# Substitutions in a nanobody against a Methanobrevibacter transcriptional regulator

The site on this target, a transcriptional regulator from Methanobrevibacter, posed a problem of mixed chemistry. Nonpolar side chains lay among acidic residues and exposed backbone groups, so a binder had to cover hydrophobic surface without leaving the neighboring polar groups short of water or partners.

Target sequence (possibly one domain of the protein): MNISSYRVKVMKTLKDEVKIPTVIVKDCDIVPNHISKVLSELKEVGAVECLNEEAKGRLYGLTDLGDEIVDNLAE

Starting nanobody (VHH) sequence: QVQLVESGGALVQPGGSLRLSCAASGFTARTFVSRWYRQAPGKEREWVAGMMPNPSKTSYEDSVKGRFTISRDDARNTVYLQMNSLKPEDTAVYYCNVGRGGQYWGQGTQVTVSS

A model of the two together, with the target as the first chain:
Amino acid sequence: MNISSYRVKVMKTLKDEVKIPTVIVKDCDIVPNHISKVLSELKEVGAVECLNEEAKGRLYGLTDLGDEIVDNLAE
Amino acid sequence: QVQLVESGGALVQPGGSLRLSCAASGFTARTFVSRWYRQAPGKEREWVAGMMPNPSKTSYEDSVKGRFTISRDDARNTVYLQMNSLKPEDTAVYYCNVGRGGQYWGQGTQVTVSS
């Protein structure tokens, strides 16, 4: 599975709750060494954001833009 | 002018409750991630609670889960931290942090939990 499909999987798993990267990896069945890049790309475009920027175990969730993207994909 | 102003910090006995307020002006808080941090004397600042623009998406530091609740009143453009069952280890200056990437900070409000 390529990294572009990982972005879609990650956004979908964050639709209803915030998650740490290790949970995202497990829930999406993603190769673990790709998660940091995927999250960074989604954060750069404004689709995800971190709830606890300076804490261990950073939690990520969808922004309003991320929610809108997922809603349009789920159709 | 962008501003965040925390209030509601007080001296309270163990087991007590407080509600902190973070009034935002110059921008709309509901469009951003809202966060609360705290810093005890001589310690590093630590994250306490966070809420995505969607208020159903919240999370908490383990030591405050079940005791603290982050919320927002969009009409008042204000973020809250409801703190119940307070313990001496909750003593700290509490800071509100709002904005994409956490760009806006308040001045802090002192919470002291002591008998």
């Amino acid at each position: 599975m390529n990294i572009s499909s990982y972005r879609v999987k990650v956004m979908k798993t964050l639709k209803d709750e915030v998650k740490i990267p290790t949970v995202i990896v497990k829930d999406c069945d993603i190769v673990p060494n790709h998660i940091s890049k995927v999250l960074s790309e989604l954060k750069e475009v404004g689709a995800v954001e971190c709830l606890n920027e300076e804490a261990k175990g950073r939690l990520y969730g969808l922004t309003d833009l991320g929610d809108e993207i997922v809603d349009n994909l789920a159709e | 002018q962008v501003q965040l102003v925390e209030s509601g910090g007080a001296l309270v006995q163990p087991g007590g409750s407080l509600r902190l307020s973070c009034a935002a002006s110059g921008f709309t808080a509901r469009t951003f991630v809202s966060r609360w941090y705290r810093q005890a004397p001589g310690k590093e600042r630590e994250w306490v609670a966070g809420m995505m623009p969607n208020p159903s998406k919240t999370s908490y530091e383990d030591s405050v889960k079940g005791r603290f609740t982050i919320s927002r009143d969009d009409a008042r453009n204000t973020v809250y931290l409801q703190m119940n069952s307070l313990k001496p280890e909750d003593t700290a200056v509490y800071y509100c942090n709002v904005g994409r990437g956490g760009q806006y900070w308040g001045q802090g409000t002192q919470v002291t939990v002591s008998s």

Residues were numbered sequentially along each chain, not by an antibody scheme. All structures and all changes in binding were computational predictions, and none was checked by experiment.

In the starting design, binder Arg35 in CDR1 formed a salt bridge with target Glu49 and hydrogen-bonded to the backbone of target Cys50 and Leu51. Binder Arg35, framework Trp47 and CDR2 Met52 all lay against that leucine, while binder Lys57 paired with target Asp67. Each variant was made from, and compared with, the best design up to that point, called the working design. All substitutions were in the binder.

(1) Val33→Trp + Pro53→Leu enlarged a CDR1 residue that rested against target Glu49 and a CDR2 residue that grazed target Asp64. The pair was predicted to be deleterious. No reliable pose emerged, so the new contacts were unknown. The indole may have been too bulky for the space, or losing proline may have altered the loop.

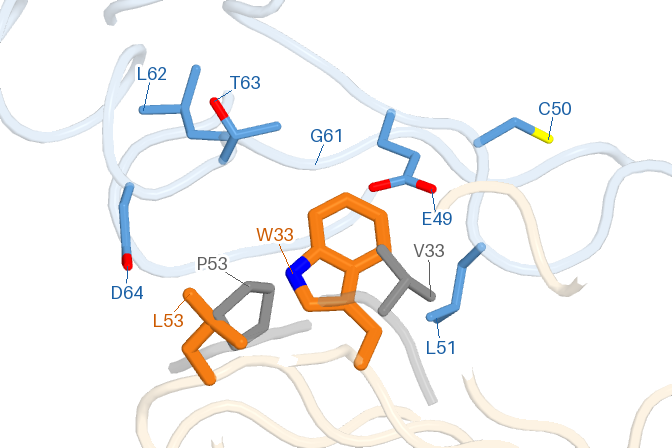
Val33→Trp + Pro53→Leu near target Glu49, Leu51 and Asp64, with old side chains in gray, new ones in orange and target residues in blue. Only one of the repeated predictions is pictured each time, with dashes for its possible hydrogen bonds; the text follows the consensus of the predictions, so the two can differ.

(2) Arg100→Tyr replaced a CDR3 residue that only brushed target Lys43 through Gly46 and Glu49. The substitution was predicted to be neutral and was not kept. The tyrosine lay against target Glu49 and Thr63, but binder framework Arg45 lost its salt bridge with target Glu54, which may have offset the added packing.

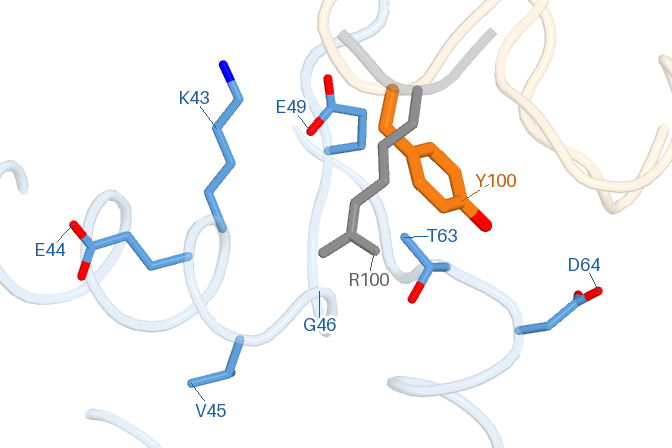
Arg100→Tyr beside target Lys43 through Gly46, Glu49 and Thr63.

(3) Met51→Phe + Met52→Lys changed adjacent CDR2 residues. Binder Met51 had scarcely reached target Leu51, whereas Met52 sat against target Leu51, Gly61, Leu62 and Thr63. This variant was computed to be unfavorable and could not be placed with confidence. Burying a charge on that uncharged patch was a plausible cost, although the phenylalanine could also have contributed.

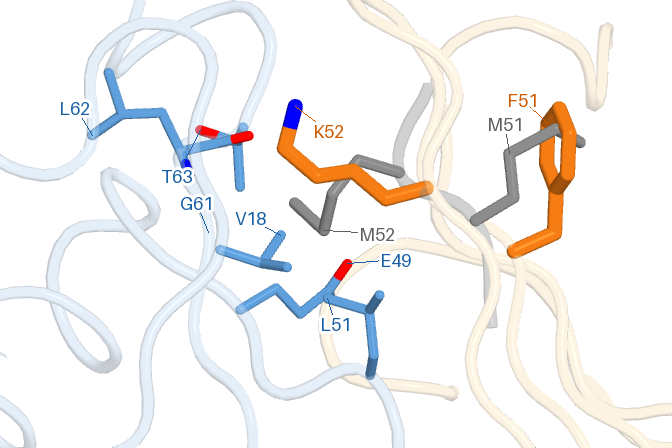
Met51→Phe + Met52→Lys with target Leu51, Gly61, Leu62 and Thr63.

(4) Gly101→Ser added a small side chain to a CDR3 residue whose backbone hydrogen-bonded to target Glu49. The predicted effect was neutral, and glycine stayed. The serine lacked that bond and only grazed the glutamate, suggesting that the bond contributed little.

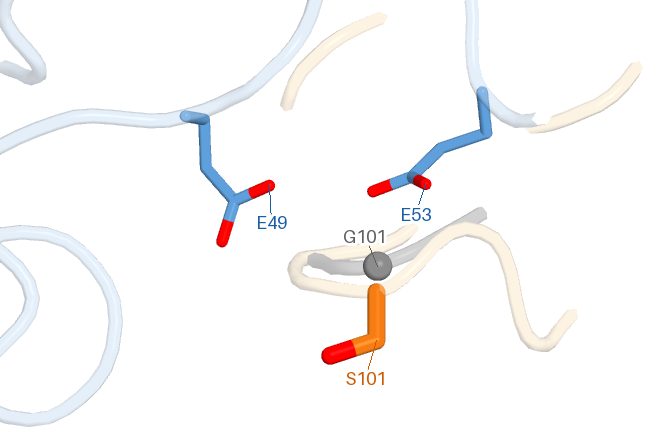
Gly101→Ser near target Glu49 and Glu53.

(5) Val33→Leu + Gly101→His altered two residues that met target Glu49, the first by packing and the second through its backbone. Together they were predicted to be deleterious. With no dependable pose, contacts could not explain the result. Enlarging both neighbors of one glutamate might have crowded it, but neither substitution could be blamed individually.

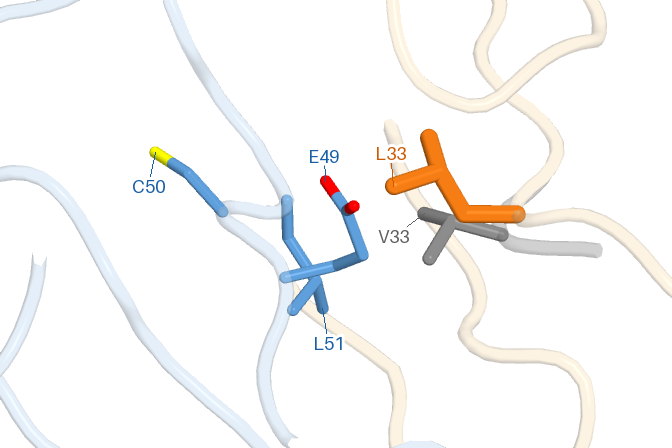
Val33→Leu with target Glu49, Cys50 and Leu51.

(6) Lys57→Arg exchanged the CDR2 cation that paired with target Asp67 and hydrogen-bonded to the backbone of target Lys15. The exchange was computed to be neutral and was not adopted. Arginine preserved both interactions and added a hydrogen bond to the backbone of target Leu62. Its charge also came close to that of target Lys15, possibly canceling the gain.

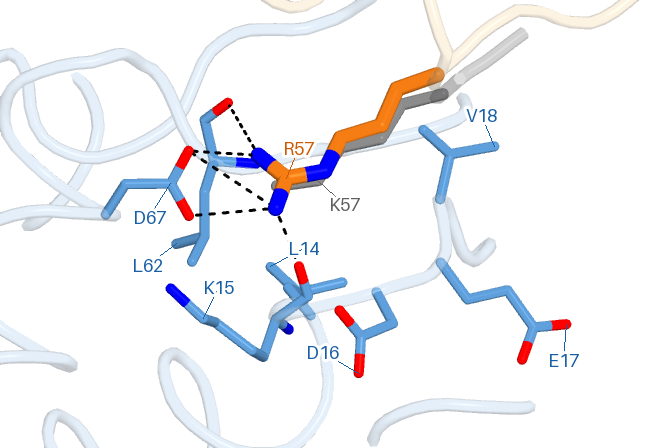
Lys57→Arg among target Lys15, Asp16, Leu62 and Asp67.

(7) Arg35→Asn + Ser59→Leu shortened the arginine that engaged target Glu49, Cys50 and Leu51, and enlarged a CDR2 serine in marginal contact with target Val18, Leu51 and Leu59. The combination was computed to be unfavorable, and its binding mode was unresolved. Asparagine was probably too short to reproduce the arginine's hydrogen bonds to the target backbone, though its effect was not separated from that of the new leucine.

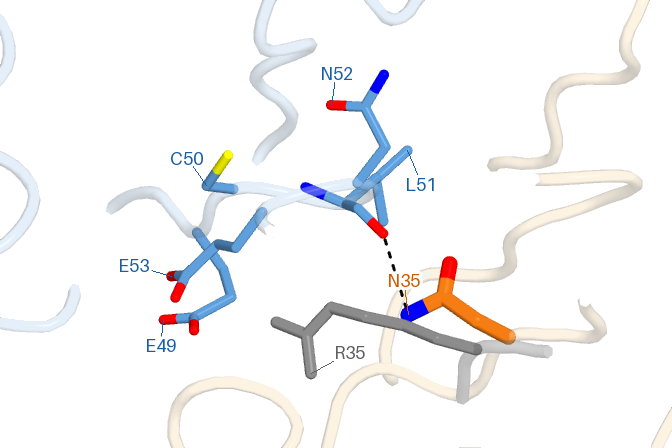
Arg35→Asn beside target Glu49 through Glu53.

(8) Thr58→Ile + Arg100→Ser changed two lightly engaged residues, one in CDR2 near target Val18 and Leu51, the other near target Lys43 through Gly46 and Glu49. This pair was predicted to be neutral, leaving the working design unchanged. The isoleucine just reached target Leu51 and the serine just reached target Glu49, so both probably remained too peripheral to matter.

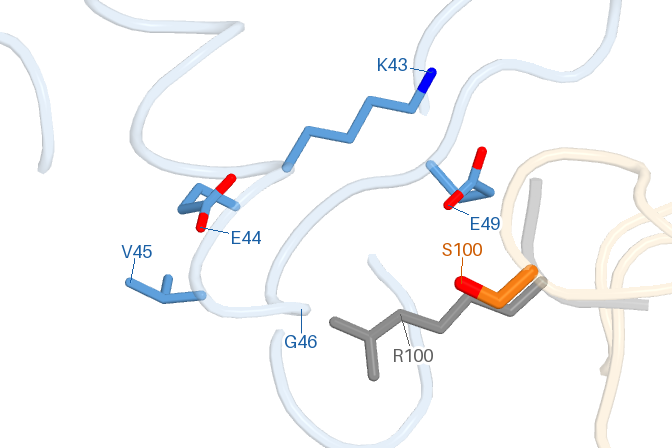
Arg100→Ser with target Lys43 through Gly46 and Glu49.

(9) Gly101→Asp placed an acid where the binder backbone had hydrogen-bonded to target Glu49. The computed outcome was neutral, and the substitution was set aside. The aspartate sat near the like charges of target Glu49 and Glu53. Target Glu53 gained a salt bridge with binder Arg35 but lost its backbone hydrogen bond with binder Tyr37, so gains and losses may have balanced.

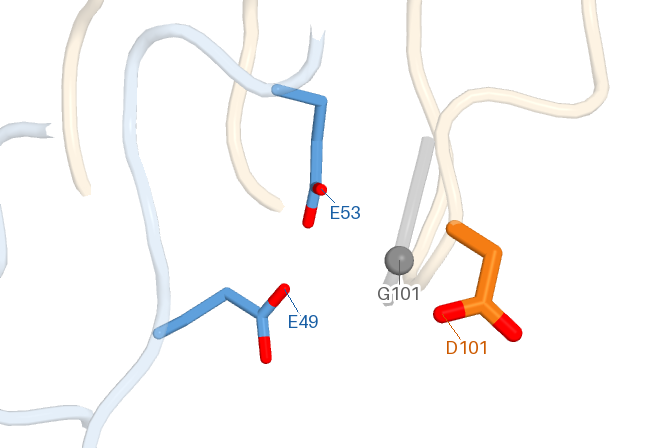
Gly101→Asp near target Glu49 and Glu53.

(10) Phe32→Tyr + Gly101→Asp combined the same replacement beside target Glu49 with one at a CDR1 position that had no steady target contact. The variant was predicted to be neutral and was not retained. The tyrosine likewise found no lasting partner. The aspartate kept the backbone bond to target Glu49 and paired with target Lys43, and binder Arg35 again paired with target Glu53. Repulsion between the aspartate and the two target glutamates may have offset these salt bridges.

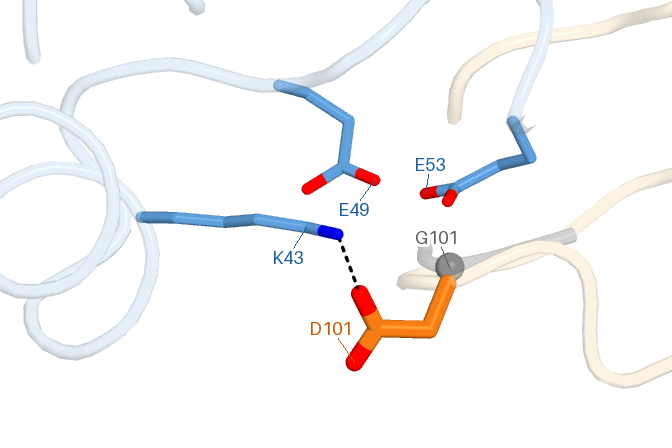
Gly101→Asp with target Lys43, Glu49 and Glu53.

(11) Ser59→Tyr introduced an aromatic ring where serine had only skimmed target Val18, Leu51 and Leu59. It was predicted to be beneficial, and this variant became the working design. The ring settled against target Val18 and Leu51, and covering these nonpolar residues was the likely source of the gain. The wider interface also shifted. Binder Arg35 paired with target Glu53, and binder Tyr37 engaged target Asn52 and Glu54. Meanwhile, binder Met52 lost its packing against target Thr63, and binder Lys57 and Gly101 lost their hydrogen bonds to target Lys15 and Glu49, respectively.

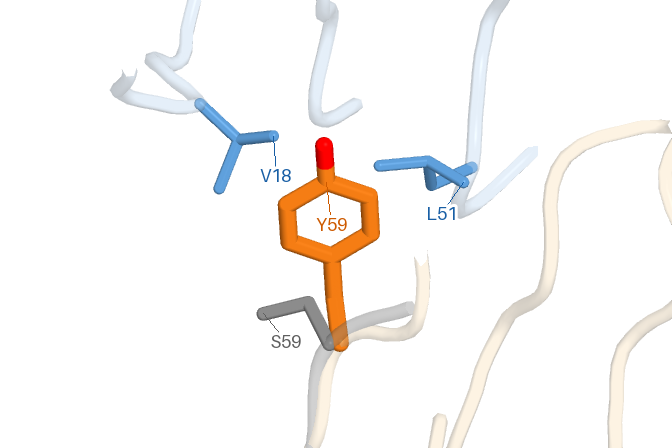
Ser59→Tyr with target Val18 and Leu51, the earlier binder superimposed on the variant's pose.

(12) Arg35→Gly + Gly50→Trp removed the side chain that bonded to the backbone of target Cys50 and Leu51 and paired with target Glu53, and added an indole at a CDR2 position bordering target Leu51. The result was computed to be strongly unfavorable, with no credible pose. Lost hydrogen bonds, crowding at the leucine, or both could have been responsible.

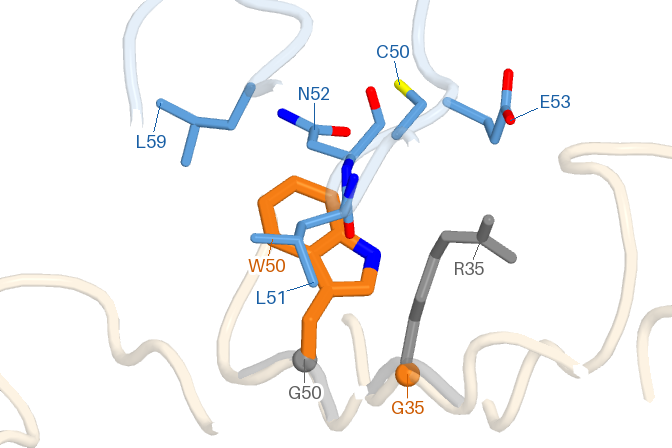
Arg35→Gly + Gly50→Trp superimposed on the earlier design's pose, with target Cys50 through Glu53 and Leu59.

(13) Pro53→Glu + Tyr59→Gly replaced a proline that by then had no steady target contact and removed the ring covering target Val18 and Leu51. The pair was computed to be favorable, and both substitutions entered the working design. Binder Glu53 lay against target Thr63 and Asp64, despite the latter's like charge, while Gly59 made only faint contact. Binder Arg35 switched its salt bridge from target Glu53 to Glu49, and binder Met52 and Lys57 recovered their interactions with target Thr63 and Lys15. Binder Val33 lost its packing against target Leu51, and binder Tyr37 its bond to target Asn52. A better seating of CDR2 may have outweighed these losses and the missing ring, but neither substitution could be credited alone.

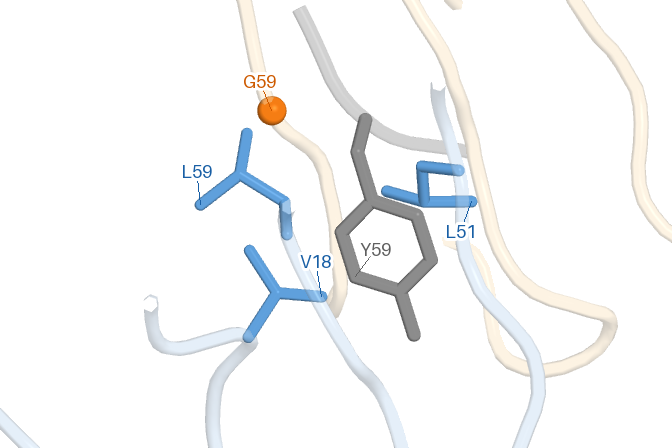
Tyr59→Gly near target Val18, Leu51 and Leu59.

(14) Gly101→Asp was made in this new background, where the glycine hardly met target Glu49. Its predicted effect was neutral, and it was not carried forward. The aspartate had no persistent target contact, consistent with a position at the margin of the interface.

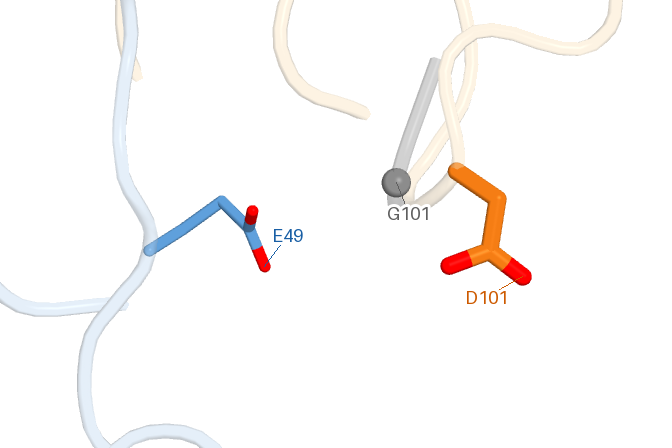
Gly101→Asp with target Glu49.

(15) Gly50→Trp + Glu53→Ser enlarged the glycine at the edge of target Leu51 and shortened the glutamate lying against target Thr63 and Asp64. This variant was predicted to be strongly deleterious and yielded no trustworthy complex. It shared the tryptophan with variant 12, suggesting a lack of room at binder position 50, although losing the glutamate's packing may also have mattered.

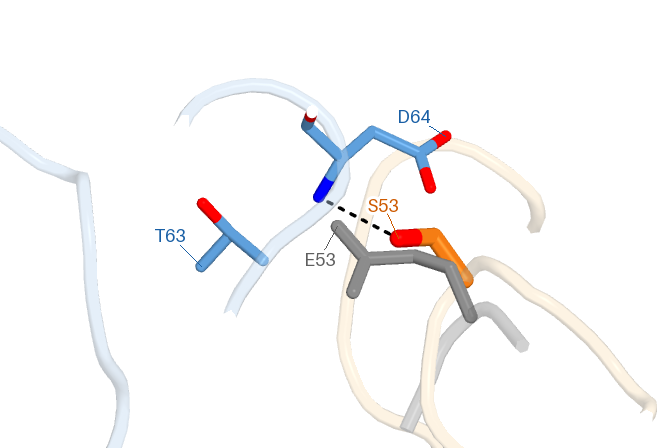
Glu53→Ser beside target Thr63 and Asp64.

(16) Arg35→Pro + Thr58→Ile replaced the arginine that paired with target Glu49 and bonded to the backbone of target Cys50 and Leu51, along with a threonine that brushed target Val18 and Leu51. The computed effect was strongly unfavorable, and the pose was uncertain. Because Thr58→Ile had been tolerated in variant 8, proline was the likelier cause. It could donate no hydrogen bonds and may have distorted the binder backbone.

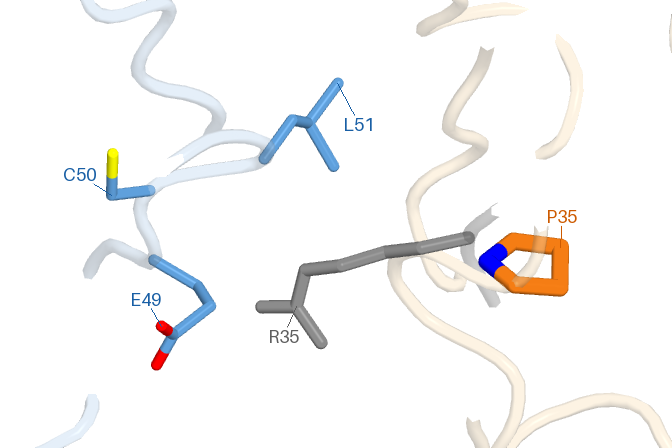
Arg35→Pro overlaid on the earlier design's pose, with target Glu49, Cys50 and Leu51.

(17) Lys57→Met removed the charge from a residue that paired with target Asp67, rested on target Asp16 and bonded to the backbone of target Lys15 and Leu62. The substitution was predicted to be neutral, so lysine remained. Methionine lay along target Lys15 through Val18 and Gly61, and this broader packing apparently compensated for the lost polar interactions.

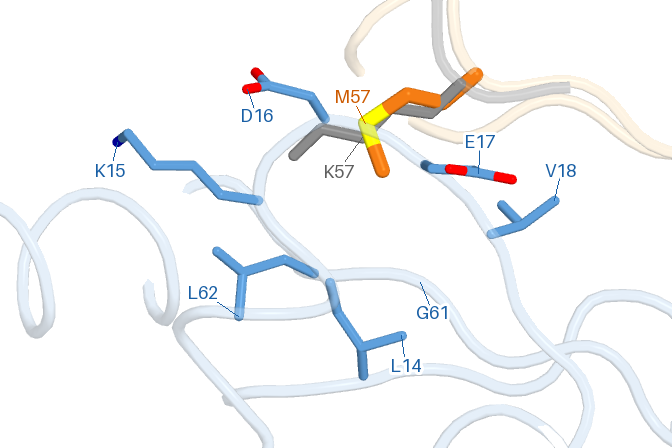
Lys57→Met among target Lys15 through Val18, Gly61 and Leu62.

(18) Val33→Leu + Arg100→His lengthened the side chain resting on target Glu49 and replaced an arginine that grazed target Gly46 and Glu49. Predicted to be beneficial, the pair was carried into the working design. The leucine reached target Leu51 as well as Glu49, the histidine only skirted target Glu49 and Thr63, and binder Arg35 lost its salt bridge. Added nonpolar contact was a plausible explanation, but the leucine was never tested alone, and variant 5 showed that it did not ensure a gain in every context.

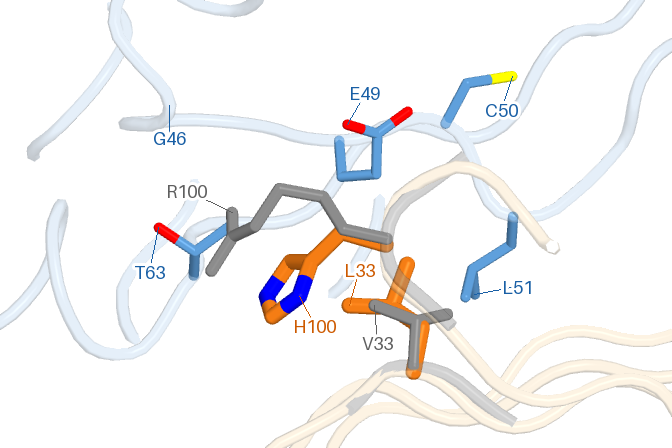
Val33→Leu + Arg100→His with target Gly46, Glu49, Leu51 and Thr63.

(19) Arg35→Asn + Asn54→Arg changed the arginine that still bonded to the backbone of target Cys50 and Leu51, and a CDR2 residue in slight contact with target Asp64. The combination was predicted to be strongly deleterious, and no pose could be assigned reliably. Since Arg35 no longer had a salt bridge to lose, its hydrogen bonds were the more likely loss, though the new arginine might also have disturbed CDR2.

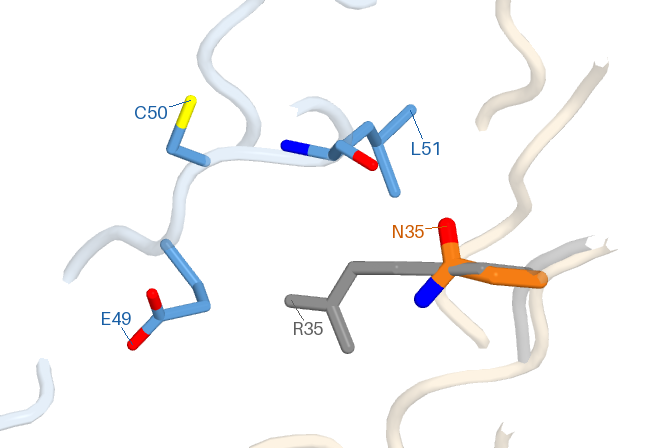
Arg35→Asn overlaid on the earlier design's pose, beside target Glu49, Cys50 and Leu51.

Variant 18 was the best design overall, differing from the start by Val33→Leu + Pro53→Glu + Ser59→Gly + Arg100→His. It was computed to be far more favorable than the starting design, and its interface was modelled with moderate confidence.

Final nanobody sequence: QVQLVESGGALVQPGGSLRLSCAASGFTARTFLSRWYRQAPGKEREWVAGMMENPSKTGYEDSVKGRFTISRDDARNTVYLQMNSLKPEDTAVYYCNVGHGGQYWGQGTQVTVSS

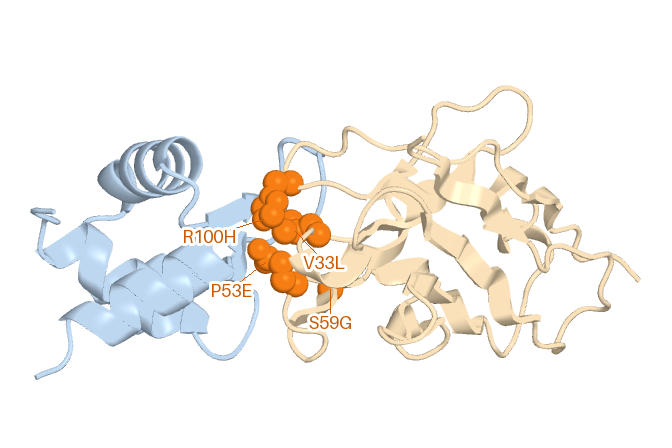
The final complex, with the target in pale blue, the binder in pale orange and side chains that differ from the start as orange spheres.

The predictions favored a binder that surrounded target Leu51 with nonpolar side chains while hydrogen-bonding to the adjacent backbone. Binder Leu33, Trp47 and Met52 supplied the packing, and Arg35 and Trp47 supplied the hydrogen bonds. Arginine appeared to suit position 35 mainly through those bonds, which persisted as its salt bridges came and went. Binder position 57 accepted a long side chain, whether cationic or nonpolar. Near target Thr63 and Asp64, binder Glu53 provided packing and a hydrogen bond to the target backbone, while binder Arg30 paired with target Asp64 and may have eased the repulsion between the acids. Arg30 and Trp47 were never varied, so their roles rested on modelled contacts alone.

The predictions disfavored every variant that replaced binder Arg35, put tryptophan at position 33 or 50, or put lysine at 52, although each carried a second substitution. Binder position 59 followed no simple size rule, since tyrosine and glycine each appeared in a favorable variant, and single substitutions at 100 and 101 made little difference. Despite the site's acidity, the predictions favored close packing and hydrogen bonds to the target backbone more consistently than additional salt bridges.